Engineer: The target is the ATP synthase epsilon chain from Actinomyces: MAPAVLTVEIVSRNGGTAWEGEASQVSVPLDDGEMGILPGHQPVLALLGTGTVRLTTVEGTPVEVPVARGFCSVDHNTITVAADLAGAEVAAAGAAPGSAGESSGTMTSAE

The starting design is a 68-residue minibinder: QNYIIPLNKAQRRFFISFYPEFMDNVAPKVSEAKAKELLRLILQELAKNPGGTDEQWEEIALKVIRDN

How does it sit?

Analyst: The structures and binding effects here are all predictions, so experiments might show something different. The binder's opening loop runs along a target strand, with Tyr3 and Ile5 making backbone hydrogen bonds to target Leu47 and Leu45. From helices 1 and 2, binder Phe15, Ile16, Leu39 and Leu43 cover a hydrophobic patch formed by target Leu45, Leu47 and Phe71. Salt bridges and hydrogen bonds surround it.

Engineer: Consider p.Ser17Arg in binder helix 1, where serine has no lasting target contact. Does it raise, lower or preserve binding?

Analyst: It raises predicted binding, and the variant becomes the current lead. Arginine makes no lasting contact either, so the contacts don't explain the gain.

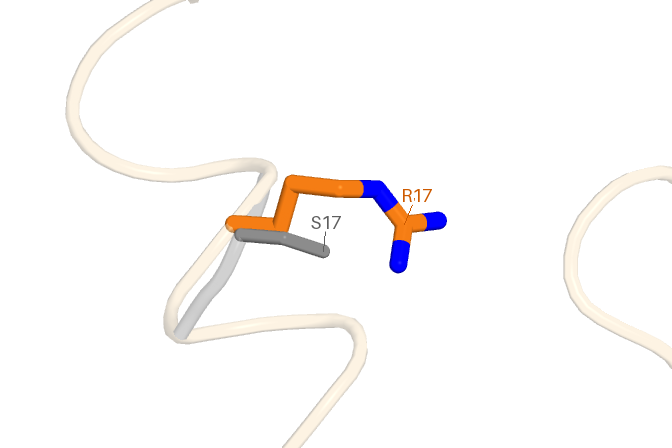
The p.Ser17Arg site, with the old side chain gray and the new one orange; target residues, blue in close-ups, are too distant to appear. Throughout, dashed lines are the polar contacts of just the one model drawn; the text counts only contacts that most of the models share.

Engineer: Binder Arg12, in helix 1, rests on target Leu45, hydrogen-bonds to target Ser73 and forms a salt bridge with target Asp75. Is p.Arg12Tyr tolerated without loss of affinity?

Analyst: No, predicted affinity falls sharply, and the current lead stays. No reliable bound arrangement emerges. A bulky, rigid ring may fit poorly where flexible arginine reaches polar partners.

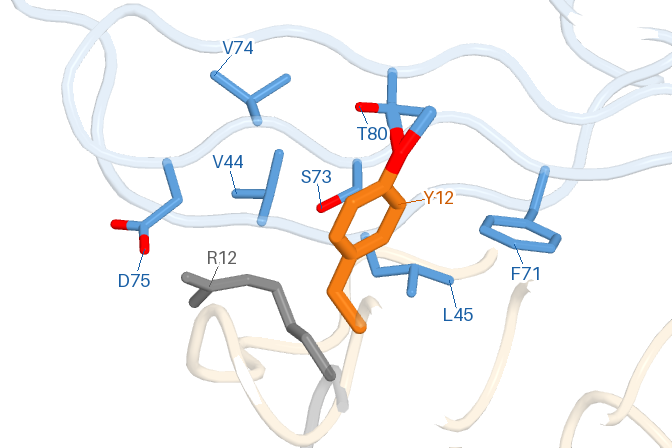
The p.Arg12Tyr site with target Leu45, Ser73 and Asp75.

Engineer: Binder Tyr19, also in helix 1, lies against target Gly70, Phe71 and Asp84, hydrogen-bonding to the glycine's backbone and the aspartate. Does p.Tyr19Ser leave binding unchanged?

Analyst: No, predicted binding drops steeply, so tyrosine stays. The variant cannot be placed with confidence. Serine keeps a hydroxyl but probably lacks the reach and packing surface of the ring.

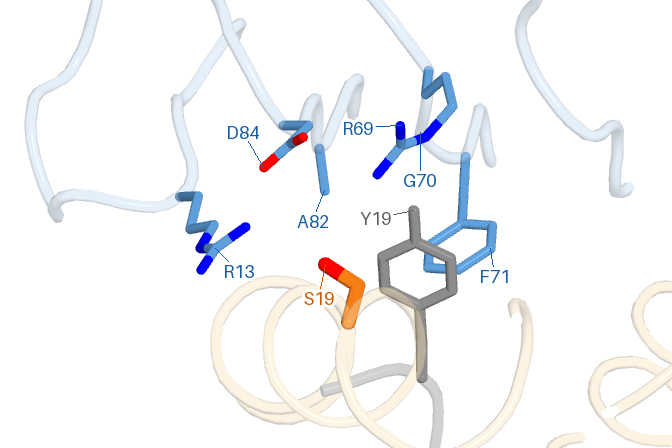
The p.Tyr19Ser site with target Gly70, Phe71 and Asp84.

Engineer: Binder Ile5 bonds to the backbone of target Leu45, and binder Leu39, in helix 2, touches target Leu47. Do p.Ile5Phe and p.Leu39Lys together reduce the binder's hold?

Analyst: No, the modelled hold becomes firmer, and both enter the current lead. Phenylalanine keeps the backbone bond and adds packing against target Leu47, which lysine also touches, while binder Leu7 eases off target Leu45. The ring may bury more hydrophobic surface, but this step isolates neither mutation.

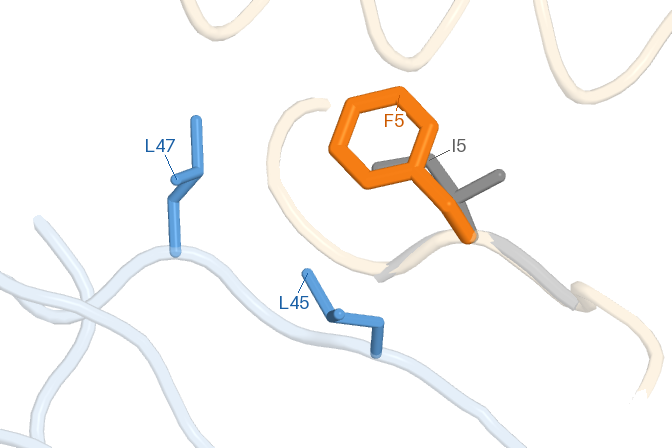
The p.Ile5Phe site with target Leu45 and Leu47.

Engineer: Consider p.Leu7Val with p.Arg12Tyr. The loop leucine only grazes target Pro43, Val44 and Leu45, while the arginine meets target Leu45 and Asp75. Does binding rise, fall or hold?

Analyst: It is predicted to fall a long way, so neither is kept. Valine packs against target Leu45. Tyrosine touches target Ser73 and trades the salt bridge with target Asp75 for a hydrogen bond. Given its earlier effect alone, tyrosine is the likelier cause.

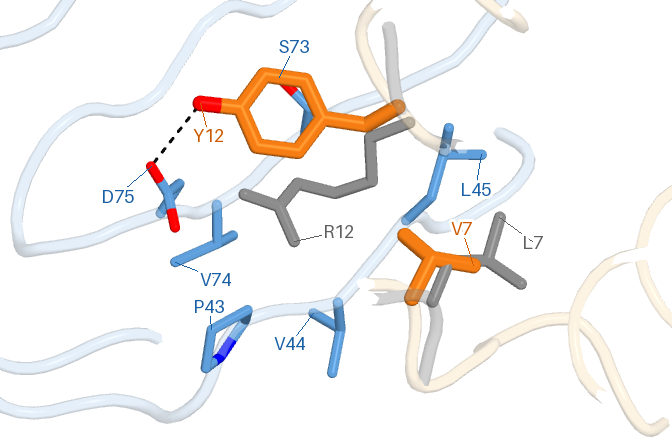
The p.Leu7Val and p.Arg12Tyr sites with target Leu45, Ser73 and Asp75.

Engineer: Binder Ile4, in the loop, nestles against target Leu30, Met35 and Val44. Is p.Ile4Met tolerated alongside p.Arg12His, which replaces that same salt-bridging arginine?

Analyst: Yes, computed affinity is about the same, and the current lead stands. Methionine keeps target Leu30 and Met35. Histidine loses the salt bridge but lies against target Val44 and Leu45 and hydrogen-bonds to target Ser73, while binder Leu7 regains target Leu45. These contacts may compensate, so the bridge seems replaceable.

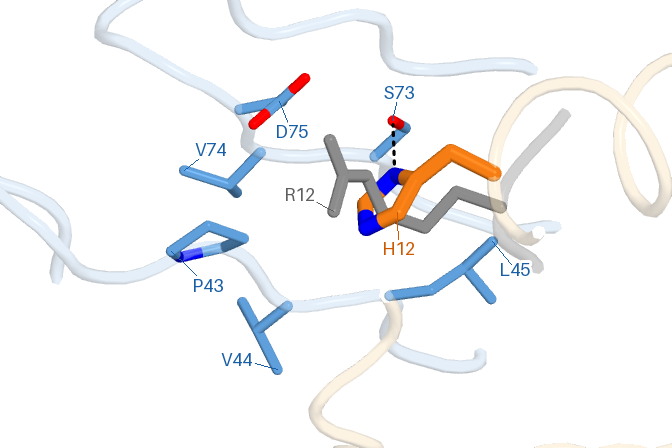
The p.Arg12His site with target Val44, Leu45, Ser73 and Asp75.

Engineer: Binder Pro6, in the loop, skims target Pro43 and Val44, while binder Tyr19 engages target Gly70, Phe71 and Asp84. Do p.Pro6Met and p.Tyr19Lys leave binding unchanged?

Analyst: No, predicted binding is far weaker, and both are dropped. There is no dependable structure to inspect. The serine result suggests that losing tyrosine is responsible, though replacing proline could contribute.

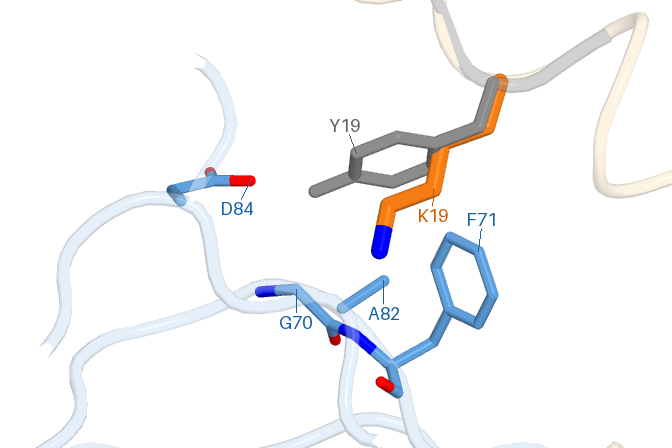
The p.Tyr19Lys site, overlaid on the earlier design's pose, with target Gly70, Phe71 and Asp84.

Engineer: Binder Asn2, in the loop, brushes target Asp32, and binder Phe15, in helix 1, sits on target Leu45 and Phe71. Do p.Asn2Phe and p.Phe15Leu loosen the hold?

Analyst: Yes, the predicted hold is greatly reduced, and the current lead stays. The variant's placement is uncertain. Leucine may underfill the hydrophobic patch, or the new ring may suit its acidic neighbourhood poorly.

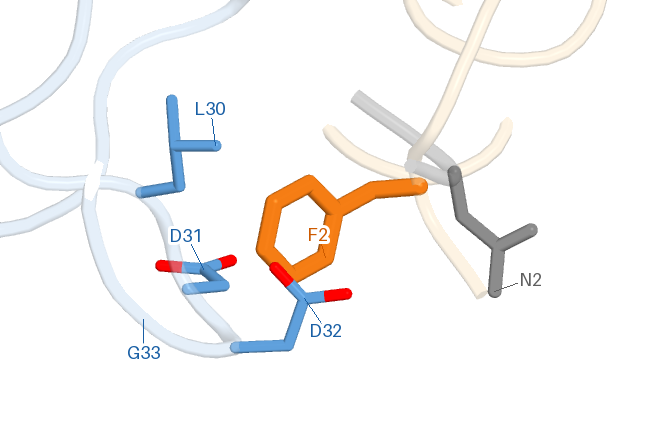
The p.Asn2Phe site, overlaid on the earlier design's pose, with target Asp31 and Asp32.

Engineer: Consider p.Pro6Glu with the reversion p.Lys39Leu. The proline has only glancing contacts, and the lysine leans on target Leu47. Is binding raised, lowered or preserved?

Analyst: Roughly preserved in the prediction, so neither is adopted. Glutamate hydrogen-bonds to target Gln42, and leucine covers target Leu47. Either side chain seems adequate at binder position 39, hinting that Phe5 supplies the earlier gain, although opposing effects could cancel here.

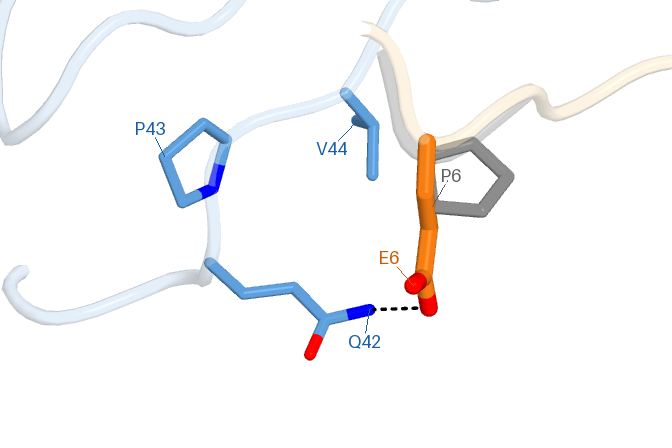
The p.Pro6Glu site with target Gln42, Pro43 and Val44.

Engineer: Binder Phe15 covers target Leu45 and Phe71, and binder Lys36, in helix 2, forms a salt bridge with target Asp31. Are p.Phe15Ile and p.Lys36Asn tolerated?

Analyst: No, much of the predicted affinity is lost, and both are discarded. Isoleucine keeps the ring's partners, but asparagine finds no stable contact. Binder Tyr3 also loses its packing against target Leu47, and binder Tyr19 its hydrogen bond to target Asp84. Either mutation could be unsettling the wider interface.

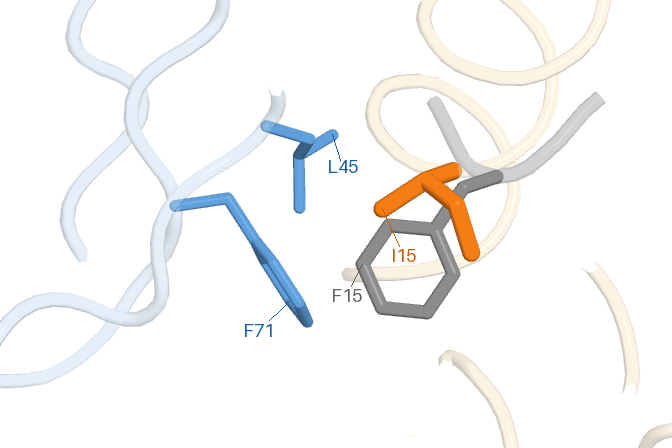
The p.Phe15Ile site with target Leu45 and Phe71.

Engineer: Binder Leu43, in helix 2, presses against target Leu45 and Leu47. Does p.Leu43Gly leave binding unchanged?

Analyst: No, computed binding goes down sharply, so leucine stays. Glycine loses those contacts, and binder Met23 and Glu32 stop packing against target Arg13 and Arg69, respectively. Removing the side chain probably leaves a cavity and may destabilize the helix.

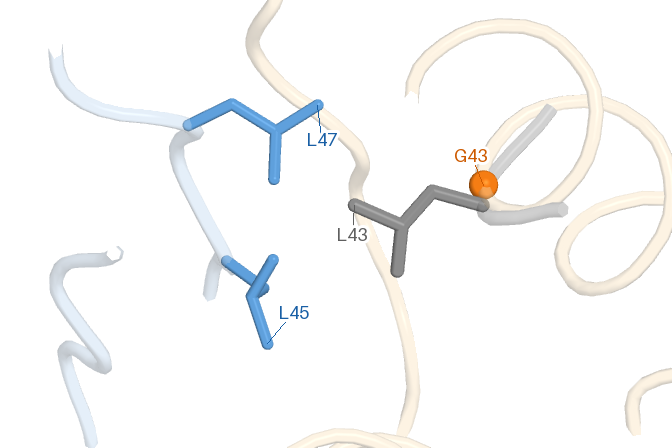
The p.Leu43Gly site with target Leu45 and Leu47.

Engineer: Does p.Ile4Val, shortening the loop residue that meets target Leu30, Met35 and Val44, weaken the hold?

Analyst: No, the modelled hold is essentially unaffected, and the current lead remains. Valine keeps target Met35 and Val44, suggesting that reaching target Leu30 from here matters little.

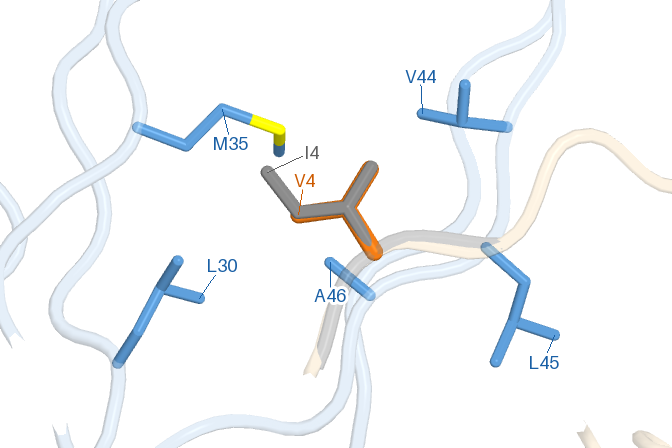
The p.Ile4Val site with target Leu30, Met35 and Val44.

Engineer: Consider p.Met23Gln with p.Lys36Leu. The methionine, in helix 1, lies against target Arg13, and the lysine pairs with target Asp31. Does binding rise, fall or hold?

Analyst: It is predicted to rise, and both join the current lead. Glutamine hydrogen-bonds to target Asp84. Leucine gives up the salt bridge but touches target Asp31 and Leu47, while binder Phe15 shifts from target Phe71 to target Leu47. The new polar bond and better hydrophobic cover may both help, but their shares are unknown.

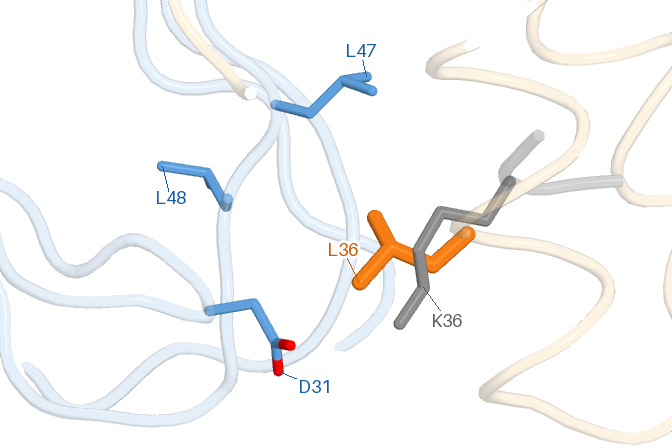
The p.Lys36Leu site with target Asp31, Leu47 and Leu48.

Engineer: Binder Asn2 hardly reaches target Asp32, and binder Glu55, in helix 3, has no persistent target contact. Are p.Asn2Ser and p.Glu55Asp tolerated?

Analyst: Yes, with predicted affinity about level, so the current lead is retained. Serine still only grazes target Asp32 and the new aspartate stays free, as expected for mild changes at peripheral sites.

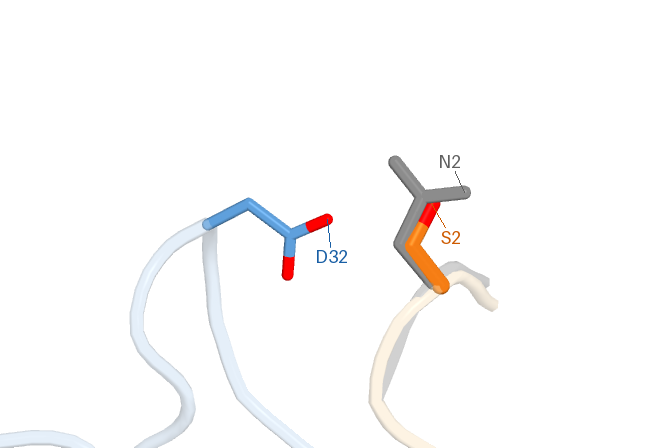
The p.Asn2Ser site with target Asp32.

Engineer: Binder Gln23 bonds to target Asp84, and binder Leu36 touches target Asp31 and Leu47. Do p.Gln23Met and p.Leu36Phe leave binding unchanged?

Analyst: No, predicted binding falls heavily, and neither is kept. Methionine returns to target Arg13, giving up the hydrogen bond, while phenylalanine keeps leucine's partners. Among other shifts, binder Tyr3 stops packing against target Leu47 and binder Tyr19 loses its bond to target Gly70. The ring may crowd the interface, though the reversion could also cost.

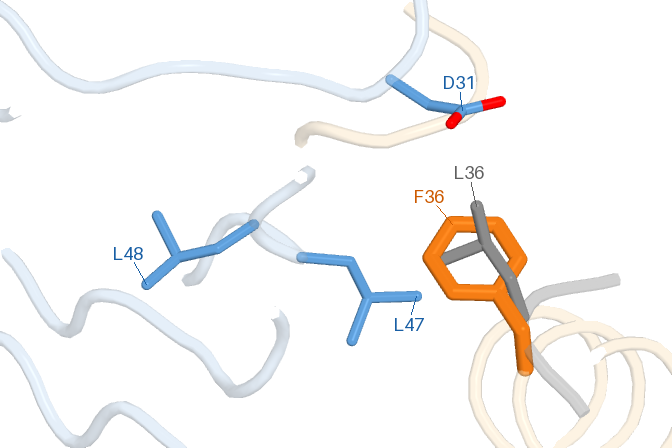
The p.Leu36Phe site with target Asp31, Leu47 and Leu48.

Engineer: Binder Ile4 contacts target Leu30, Met35 and Val44, and binder Glu32, in helix 2, forms a salt bridge with target Arg69. Do p.Ile4Tyr and p.Glu32Thr reduce the hold?

Analyst: Yes, the predicted hold is reduced, and the current lead stays. Tyrosine meets target Met35 and Ala46, while threonine scarcely reaches target Arg69. Binder Tyr3 loses packing against target Leu47, and binder Lys9 loses a salt bridge with target Asp75. Extra bulk in the loop, lost charge pairing or both could be responsible.

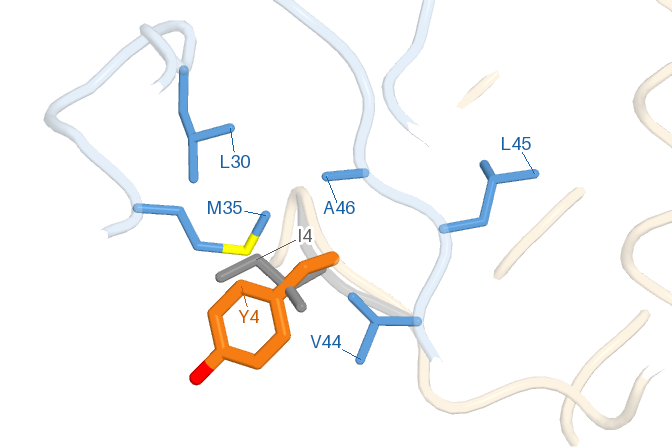
The p.Ile4Tyr site with target Leu30, Met35, Val44 and Ala46.

Engineer: Which design comes out best overall?

Analyst: The one carrying p.Ile5Phe, p.Ser17Arg, p.Met23Gln, p.Lys36Leu and p.Leu39Lys. It is predicted to bind far better than the start, with a confidently modelled interface: QNYIFPLNKAQRRFFIRFYPEFQDNVAPKVSEAKALELKRLILQELAKNPGGTDEQWEEIALKVIRDN

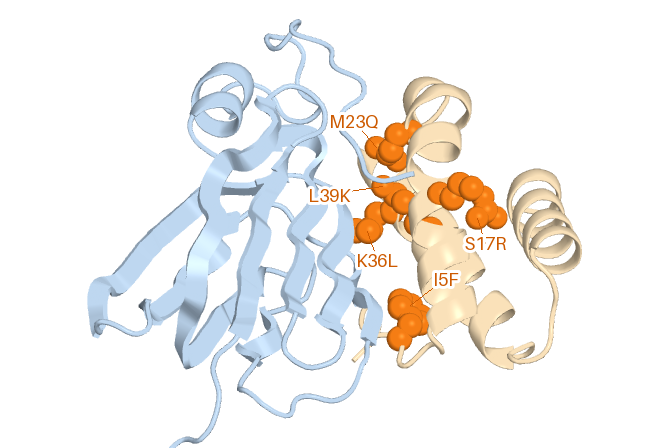
The final complex, with the target pale blue, the binder pale orange and side chains that differ from the start as orange spheres.

Engineer: What does this target want from a binder?

Analyst: The predictions favor backbone pairing from binder positions 3 and 5, plus hydrophobic cover over target Leu45 and Leu47 from binder Phe15, Leu36 and Leu43. They favor binder Tyr19, whose ring and hydroxyl suit target Gly70, Phe71 and Asp84, with binder Gln23 sharing that aspartate. Around this core, binder Lys9 and Arg12 pair with target Asp75, binder Asp24 with target Arg13, and binder Glu32 with target Arg69. Binder position 4 accepts modest hydrophobic side chains, and Arg17 is favored for no evident reason.

On the binder, they disfavor tyrosine at 12, replacing Tyr19 with serine and removing the side chain at 43. Lysine at 19, smaller residues at 15, aromatic rings at 2, 4 or 36, asparagine at 36 and threonine at 32 also look risky, though that evidence comes only from paired mutations.